# Reading a minibinder's interface with a phage terminase small subunit

The starting design is a 76-residue, three-helix minibinder modelled against the phage terminase small subunit. Its first and third helices lie against a largely helical surface, while its N-terminal loop and the loop after helix 1 pair with stretches of target backbone. All structures and binding effects here are computed, not measured, and may be mistaken.

Target: MALSPGMRHKQQVLAQLGAAQAATTGQATGLVANSLHLQLIALEQDMRRLKALARMNDKVAMKRDELFPKYRPYVDKYLELAALGTVYQNELFQRLIIWAFDIGDLDTAITWALLAIEQNQRTPGNIKRDWAHFTADTVLGWAEEQAALGHGVEPWFSRVFDKVRGTWRLNEQATAKWYKLAGCLLLRDKDGVARPSALADSATLEQADHWLALAEKTHSKIGVGTLRHKIAMRLRALNPE

Starting binder: LAEVDIDNPRELLEGYFYFRRLASYEAEDDDEIRARLERLKRRAKELVDEYADNGDDEEARRVAETFRRFEEFYED

Modelled complex:
């Protein structure tokens, strides 16, 4: 009788953890692997509880008030071990990153996502993308929402933008969207609307056009031509011959 | 999947953003998530038109206008 693919995967992961831990540190590492197995059983039960809730606000409240605090100590302990060199695939850590985003704890969410990338953590099976694309898409969407409401986006926008510009190799559309938003954020008025005509600072207008030019170079269909024309007209108005 | 009160403008906007994020990364129930997102988008446009026609609840109008600005920015 063959195990189901999911049961085989769980057994393989636990066997890999046990073998790696025995090679590294012995008994204390083995106790961590047994603890993770029990944590994942509890997590599965709690995810069924979440699925059973009908209302969006109840799901978010359960994550924020019950489930994140319940599991946070175990993730904190894993991260202490990981900092000392004991890194392994941790499905609880992976799930709590998603929940940190869901409850709006962006400082924790981004910090843990960056660690997950350094550790080569997989994303949970229900996530379409790797951690870099997932984090970039999620934070970009959040920043677009906040900008539309006239709210600030820092420091979280810049923390991720630095990675998008630097070490991450995102697809062209994702990268161009980041450049586009970076430019639009510099142009936004008090209502969150990009209005080059309302700006008097040529340096800000030039920096915004720089980001928009990169967006267009990265993905020509990104849709910044009109906005760049408005910037050019405003710069002429500010610096007449 | 979660229920949203589509007659409450603030809850509608919050639900729209919630399902929009789910649609961007959730593989499970993808078709249902997209269908709910499209219903929320459709209802939000109806709400914007209703407040434009009747003109009055400042909070509801503000929420509807936030949705309109977001759609114009994001849908490029």
């Amino acid at each position: 009788m063959a195990l189901s693919p999911g049961m085989r995967h769980k057994q393989q992961v636990l066997a890999q953890l046990g073998a790696a831990q025995a090679a590294t540190t012995g008994q204390a590492t083995g106790l961590v692997a047994n603890s993770l197995h029990l944590q994942l059983i509890a997590l599965e039960q709690d995810m069924r509880r979440l699925k059973a809730l009908a209302r969006m606000n109840d799901k978010v409240a359960m994550k924020r008030d019950e489930l994140f605090p319940k599991y946070r100590p175990y993730v904190d302990k894993y991260l202490e071990l990981a900092a000392l060199g004991t890194v392994y695939q941790n499905e609880l850590f992976q799930r709590l990153i998603i929940w940190a985003f869901d409850i709006g704890d962006l400082d924790t969410a981004i910090t843990w996502a960056l660690l997950a990338i350094e550790q080569n953590q997989r994303t949970p099976g229900n996530i379409k993308r790797d951690w870099a694309h997932f984090t970039a898409d999620t934070v970009l969407g959040w920043a677009e929402e906040q900008a539309a409401l006239g709210h600030g986006v820092e420091p979280w926008f810049s923390r991720v933008f630095d990675k998008v510009r630097g070490t991450w190799r995102l697809n062209e559309q994702a990268t161009a969207k980041w450049y586009k938003l970076a430019g639009c954020l510099l142009l936004r008025d008090k209502d969150g609307v990009a209005r080059p005509s309302a700006l008097a600072d040529s340096a800000t207008l030039e920096q915004a056009d720089h980001w928009l030019a990169l967006a267009e170079k990265t993905h020509s269909k990104i849709g910044v031509g009109t906005l760049r024309h408005k910037i050019a007209m405003r710069l002429r108005a500010l610096n007449p011959e | 999947l979660a229920e949203v009160d589509i007659d409450n403008p603030r809850e509608l906007l919050e639900g729209y953003f919630y399902f929009r994020r789910l649609a961007s990364y959730e593989a499970e129930d993808d078709d249902e998530i997209r269908a709910r997102l499209e219903r929320l988008k459709r209802r939000a446009k109806e709400l914007v038109d209703e407040y434009a026609d009747n003109g009055d609840d400042e909070e509801a109008r503000r929420v509807a206008e936030t949705f309109r600005r977001f759609e114009e920015f994001y849908e490029d």

Each trial ranks a variant against the parent, meaning the best design so far. Changes are always in the binder, and target residues are marked as such.

## 1. Glu3Gly, Glu14Asp and Glu28Ser

Glu3, in the N-terminal loop, rests on target Ala54 and shares a backbone hydrogen bond with it. Glu14 in helix 1 grazes target Met56, and loop residue Glu28 forms a salt bridge with target Lys51. Do these changes increase binding, decrease it or leave it unchanged?

Result: A large predicted decrease. The variant has no reliable pose, so its contacts are unknown. Glycine may loosen the loop, but any of the changes could contribute.

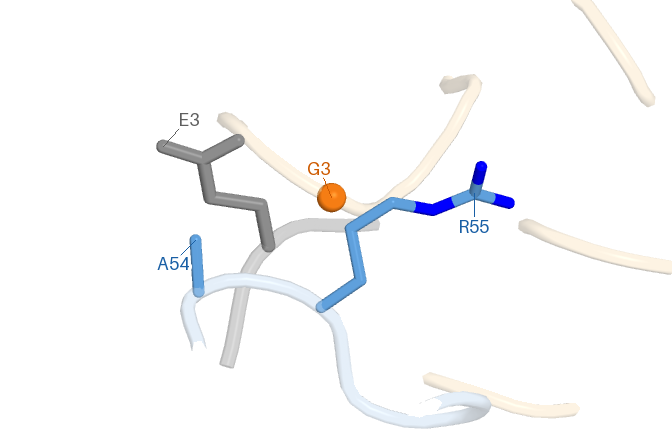
Glu3Gly, laid onto the parent's pose near target Ala54 and Arg55, with the old side chain gray, the new residue orange and the target's residues blue. In every panel, a dashed line is a polar contact in that particular model; the text follows the consensus of the predictions, so the two can differ.

## 2. Phe17His, Ala23Glu and Tyr25Leu

All three sit in helix 1. Phe17 lies against target Glu145, the backbones of Ala23 and Tyr25 hydrogen-bond to target Lys128, and Tyr25 also meets target Ile127 and Phe134. Is there any binding benefit?

Result: None; the set is a predicted liability. No dependable bound structure emerges. Replacing two large aromatic side chains may cost packing, though the effects cannot be separated.

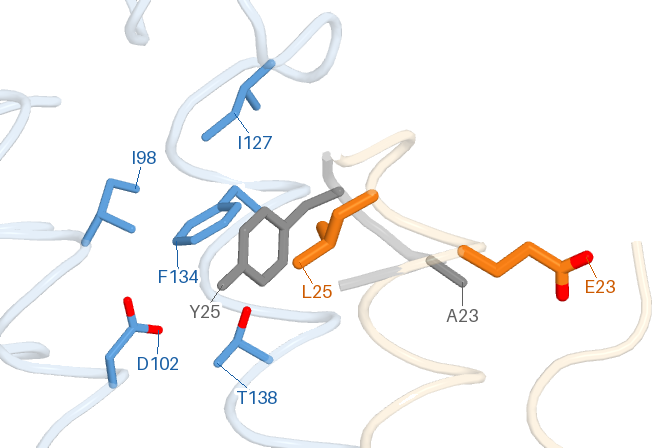
Tyr25Leu and Ala23Glu, with target Ile98, Asp102, Ile127, Phe134 and Thr138.

## 3. Phe17His

Here only the phenyl ring against target Glu145 changes, becoming a smaller, more polar imidazole. What is the call: keep, cut or indifferent?

Result: Cut; predicted binding worsens sharply. The binder cannot be placed with confidence, suggesting that it needs a broad nonpolar face here. The milder loss in trial 2, which includes this change, is unexplained.

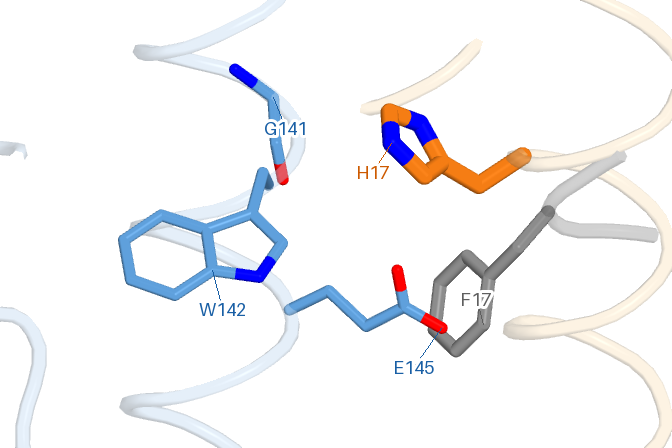
Phe17His beside target Gly141, Trp142 and Glu145.

## 4. Glu3Trp, Phe17Asn and Tyr18Leu

Glu3 pairs with target Ala54, while helix 1 neighbors Phe17 and Tyr18 lean on target Glu145 and Met56, respectively. Does this combination help, hurt or make no difference?

Result: It hurts predicted binding badly. With no trustworthy pose, the cause is uncertain. Both the added bulk in the loop and the loss of two rings from the helix are plausible.

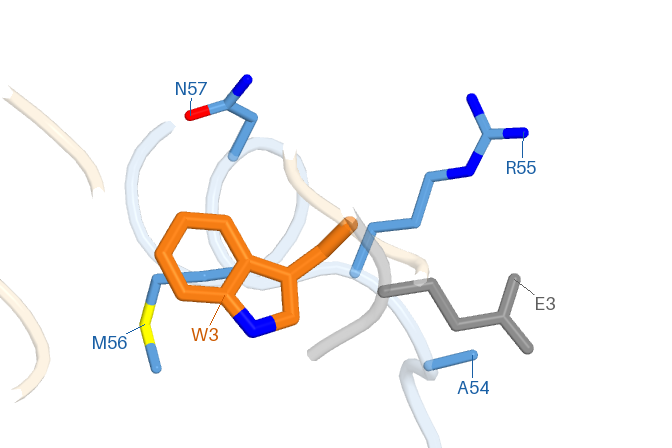
Glu3Trp beside target Ala54, Arg55, Met56 and Asn57.

## 5. Phe17Arg

Phe17 touches the acidic target Glu145, and arginine puts a positive charge in its place. Should we expect a boost in binding?

Result: No, expect a steep decline. Again the pose is unresolved. Since histidine also fares poorly, this position probably depends on hydrophobic packing, for which an opposite charge is no substitute.

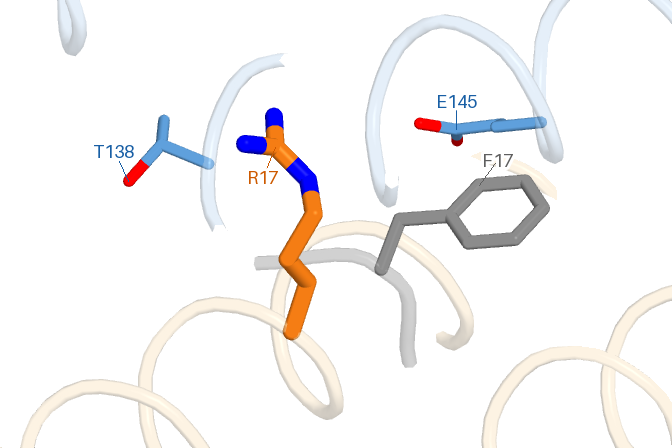
Phe17Arg near target Thr138 and Glu145.

## 6. Ala2Thr

Ala2, in the N-terminal loop, tucks against target Met56 and Lys59. Threonine adds a branch and a hydroxyl. Does binding rise, fall or hold steady?

Result: It is predicted to fall. There is no firm pose to inspect, but a spot that suits a methyl group may be too tight for threonine.

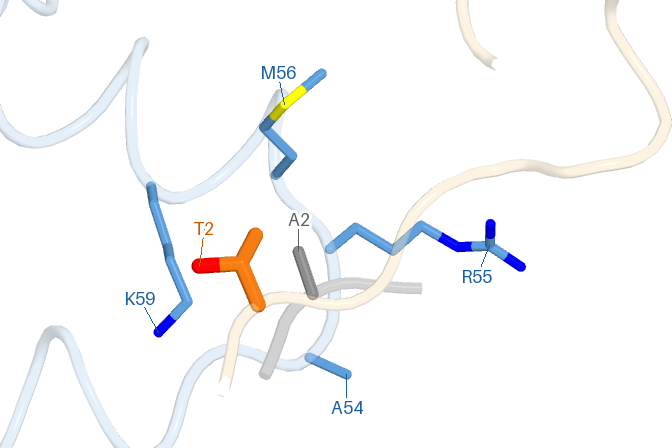
Ala2Thr among target Ala54, Arg55, Met56 and Lys59.

## 7. Glu26Asn

Glu26, in the loop after helix 1, lies against target Asn126 and hydrogen-bonds to it. Is anything gained from the shorter, uncharged asparagine?

Result: Yes, a predicted benefit, and this variant becomes the parent. Asn26 keeps the hydrogen bond without the packing, and Ala27 now touches target Lys128. Meanwhile, Glu28 loses its salt bridge to target Lys51, and Phe73 leaves target Cys184. A compact amide may seat the loop better, though these contacts do not clearly explain the gain.

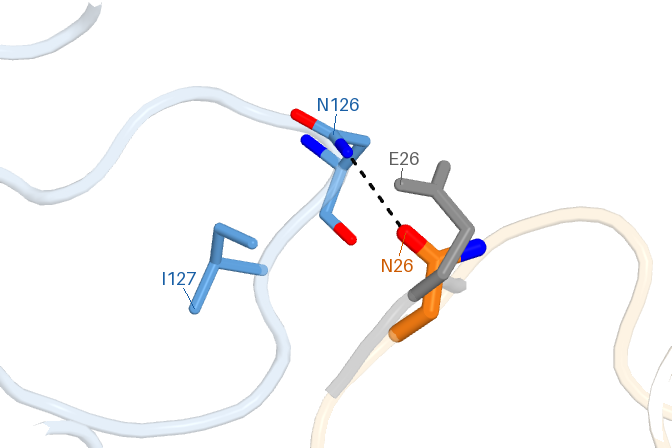
Glu26Asn beside target Asn126 and Ile127.

## 8. Ala2Ile, Leu13Pro and Ala23Ser

Ala2 nestles against target Met56 and Lys59. In helix 1, Leu13 only brushes target Leu149, as Ala23 does target Lys128. Should this set be kept or cut, or does it not matter?

Result: Cut; modelled binding is far worse. No convincing pose is found. Proline lacks the backbone NH that a helix relies on, and isoleucine may crowd position 2, but neither can be singled out.

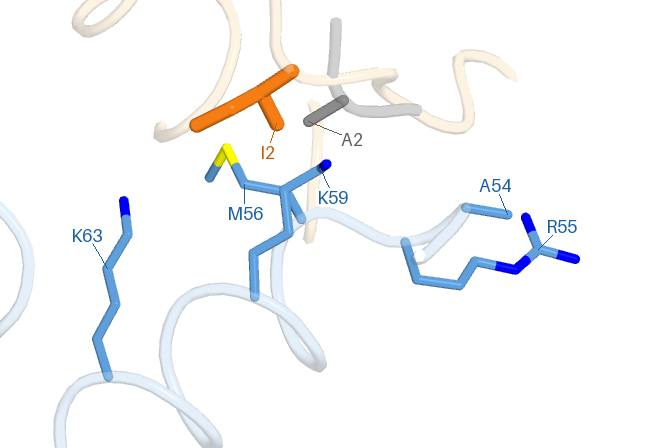
Ala2Ile with target Ala54, Arg55, Met56, Lys59 and Lys63.

## 9. Asp30Glu, Tyr51Ala and Asp76Ser

In helix 2, Asp30 scarcely reaches target Lys128, and Tyr51 has no lasting target contact. The C-terminal Asp76 forms a salt bridge with target Lys180. How does this trio rate: helpful, harmful or neutral?

Result: Helpful, by a large predicted margin, and all three changes carry forward. Glu30, one methylene longer, forms a salt bridge with target Lys128. Ser76 hydrogen-bonds to target Glu144 and rests on target Lys177. Elsewhere, Arg20 gains a salt bridge to target Glu145, Tyr74 bonds to the backbone of target Gly192, and Ala27 loses its contact with target Lys128. Better reach at position 30 and less charge at 76 may both contribute.

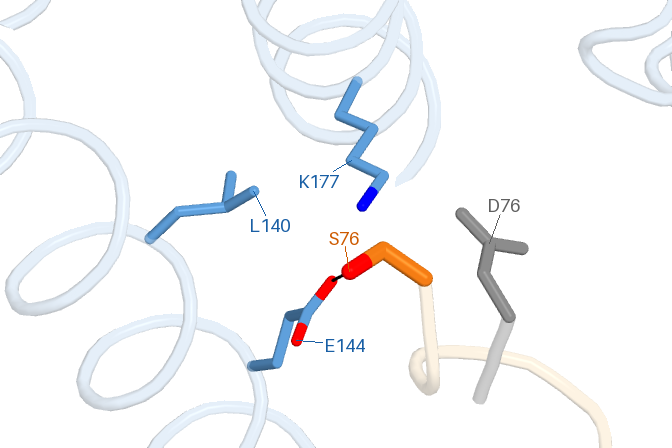
Asp76Ser near target Leu140, Glu144 and Lys177, with the old binder laid onto the new pose.

## 10. Arg20Asp

From helix 1, Arg20 forms salt bridges with target Glu144 and Glu145. Is aspartate likely to strengthen binding?

Result: No, a large decline is predicted. Asp20 finds no stable partner. Despite some new contacts elsewhere, helix 3 loses its hold on target Val193 and Ala194. The likely cause is that a short acid forfeits the salt bridges and faces a patch of its own charge.

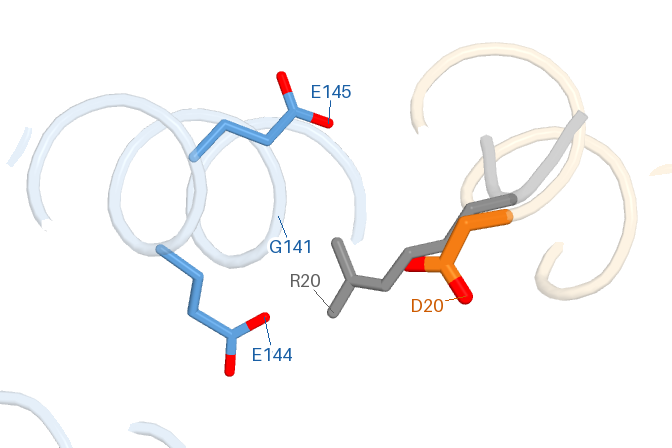
Arg20Asp with target Gly141, Glu144 and Glu145.

## 11. Tyr18Leu, Ser24Tyr and Tyr74Phe

In helix 1, Tyr18 contacts target Met56, and the Ser24 backbone bonds to target Arg129. In helix 3, Tyr74 lies across target Glu144, Ala147, Ala148 and Arg188 and bonds to the backbone of target Gly192. Is binding increased, decreased or unchanged?

Result: Greatly decreased, by prediction. Leu18 still meets target Met56, and Tyr24 keeps the backbone bond while adding packing against target Arg129 and Asp137. Phe74 touches target Glu144 and Leu181 but loses the hydrogen bond. The binder shifts, giving up Ala2's contacts and Glu3's bond to target Ala54. Those losses may outweigh the new packing, though no single change can be blamed.

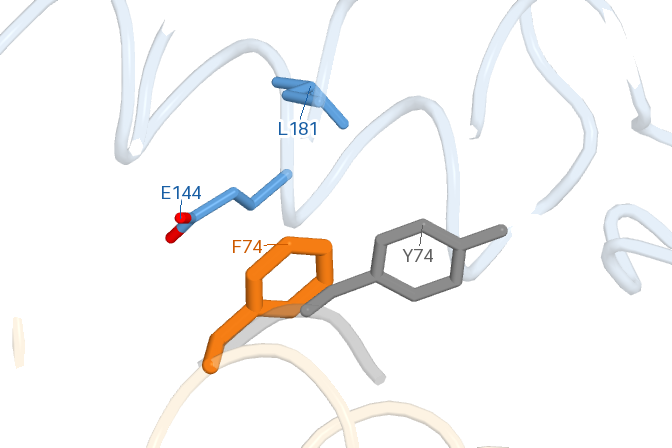
Tyr74Phe near target Glu144 and Leu181, with the old binder laid onto the new pose.

## 12. Ala2Leu, Glu3Asp and Phe73Leu

Ala2 sits against target Met56 and Lys59, and Glu3 pairs with the backbone of target Ala54 and Met56. Phe73 in helix 3 covers target Val193 and Ala194. Do these changes offer any benefit?

Result: None; they weaken predicted binding. In a shifted pose, Leu2 only skims target Arg55 and Asn57, Asp3 has no consistent contact, and Leu73 makes a backbone hydrogen bond to target Lys180. The loss could come from either end of the binder.

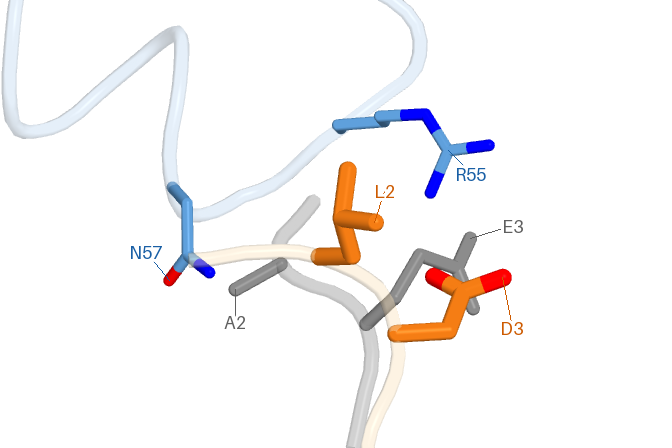
Ala2Leu and Glu3Asp near target Arg55 and Asn57, with the old binder laid onto the new pose.

## 13. Glu75Val

Glu75, in the C-terminal tail, makes only glancing contact with target Glu144. What is the verdict on valine: keep, cut or indifferent?

Result: Indifferent; predicted binding is about flat, and the parent stays. Val75 just brushes target Glu144 and Lys180, while Arg69 gains a bond to the backbone of target Asp191. Position 75 seems too peripheral for this swap to matter.

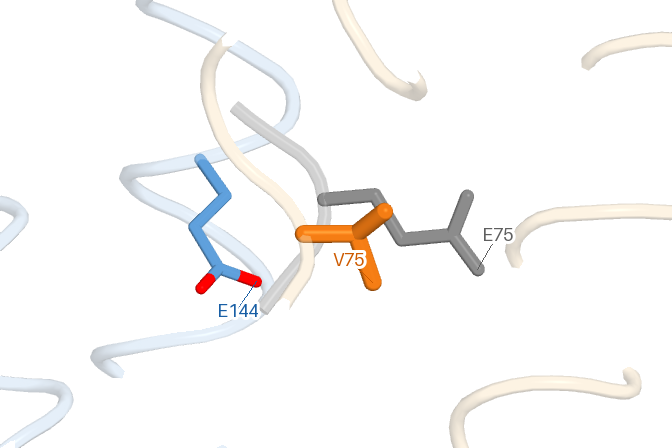
Glu75Val near target Glu144.

## 14. Glu3Gly

Glu3 rests on target Ala54, and its backbone bonds to those of target Ala54 and Met56. Does glycine alone help, hurt or do nothing?

Result: It hurts, with a large computed loss. Gly3 keeps the backbone bonds but not the packing, and Phe73 loses contact with target Ala194. A side chain here probably supplies both contact surface and restraint, since a flexible glycine loop costs more to hold in place.

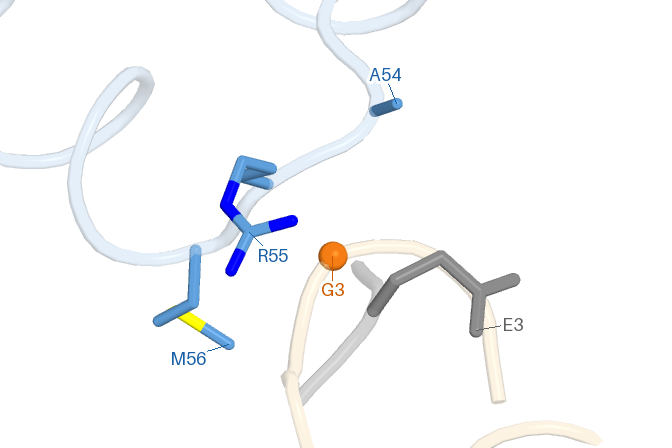
Glu3Gly beside target Ala54, Arg55 and Met56.

## 15. Ala2Leu

Ala2 presents a methyl group to target Met56 and Lys59, and leucine offers more hydrophobic surface. Should binding improve?

Result: No, expect a large drop. Leu2 touches the same residues, but Glu3 loses its backbone bond to target Met56. Farther away, Phe73 trades target Val193 for Cys184, and Tyr74 loses its bond to target Gly192. As with threonine, extra bulk probably keeps the loop from seating closely.

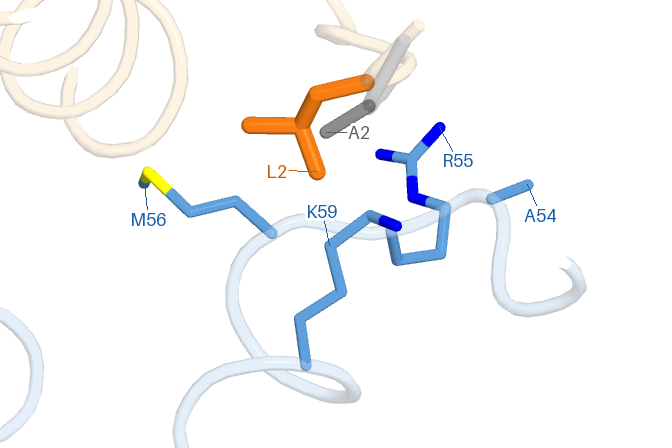
Ala2Leu among target Ala54, Arg55, Met56 and Lys59.

## 16. Arg69Ile

Arg69 in helix 3 lies against target Ala148 and Val193 and hydrogen-bonds to the backbone of that alanine. With isoleucine, does binding go up, go down or stay level?

Result: Predicted binding goes up, making this the new parent. Ile69 gives up the hydrogen bond but fits against target Ala148, Gly192 and Val193, and Tyr74 gains packing on the same glycine. This mostly nonpolar patch probably suits a compact hydrophobic side chain better than a long, charged one.

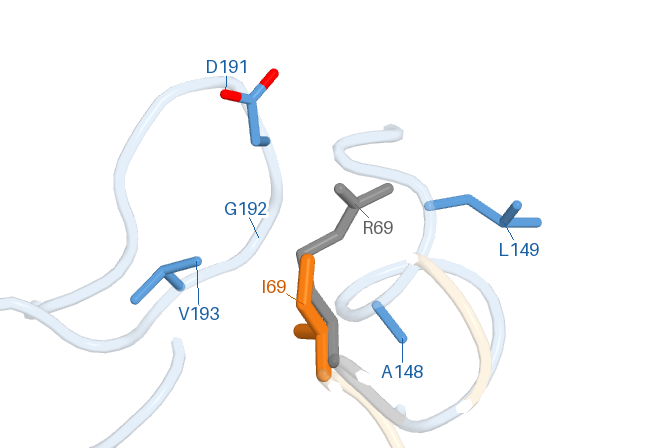
Arg69Ile with target Ala148, Leu149, Asp191, Gly192 and Val193.

## 17. Ser76Asp

Ser76 hydrogen-bonds to target Glu144 and touches target Lys177. Is there any benefit in returning to the starting aspartate?

Result: None; it is a major predicted liability. Asp76 holds no steady contact, not even its earlier salt bridge. The binder moves, and the losses include Arg20's bridge to target Glu145 and Tyr25's backbone bond to target Lys128. Repulsion from target Glu144 is a plausible cause. This supports a role for serine in trial 9 without ruling out the other two changes.

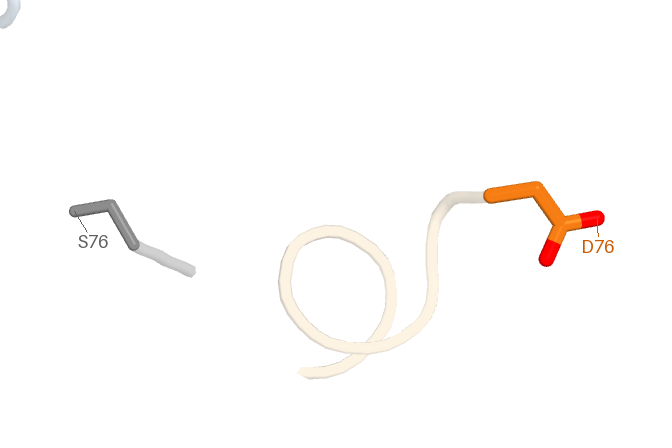
Ser76Asp, with the old binder laid onto the new pose and no target residue close enough to draw.

## What this target wants from a binder

The best design is the variant from trial 16, carrying Glu26Asn, Asp30Glu, Tyr51Ala, Arg69Ile and Asp76Ser. Its interface is modelled confidently, and its predicted binding ranks far above the start's.

Final binder: LAEVDIDNPRELLEGYFYFRRLASYNAEDEDEIRARLERLKRRAKELVDEAADNGDDEEARRVAETFRIFEEFYES

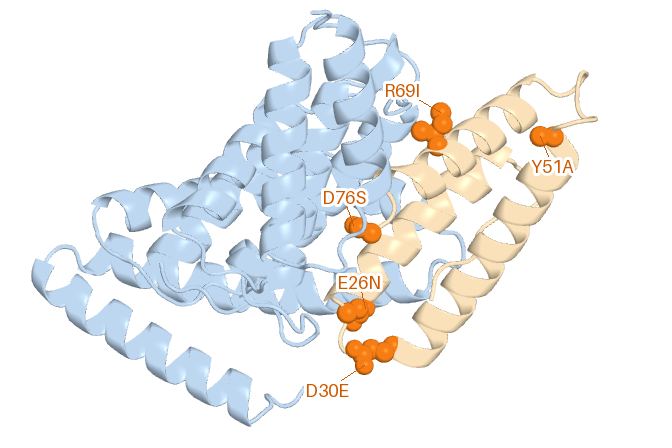
The final complex, with the target pale blue, the binder pale orange and side chains that differ from the start as orange spheres.

At the N-terminus, the predictions favor a small Ala2 against target Met56 and Lys59, with Glu3 pairing along the backbone of target Ala54 and Met56. In helix 1, they favor both a nonpolar ring and a positive charge: Phe17 against target Glu145, and Arg20 bridging target Glu144 and Glu145.

Beside target Asn126, they prefer a neutral Asn26 to glutamate. Glu30 reaches target Lys128, although its contribution is never isolated. The same caution applies to the aromatic packing of Tyr18, Tyr25, Phe73 and Tyr74. Toward the C-terminus, the predictions favor hydrophobic Ile69 against target Ala148, Gly192 and Val193, and a small, uncharged Ser76 bonding to target Glu144. Position 75 accepts either glutamate or valine.

They argue against extra bulk at binder position 2, glycine at 3, polar or charged replacements at 17, and aspartate at 20 or 76, both of which face the target's acidic patch.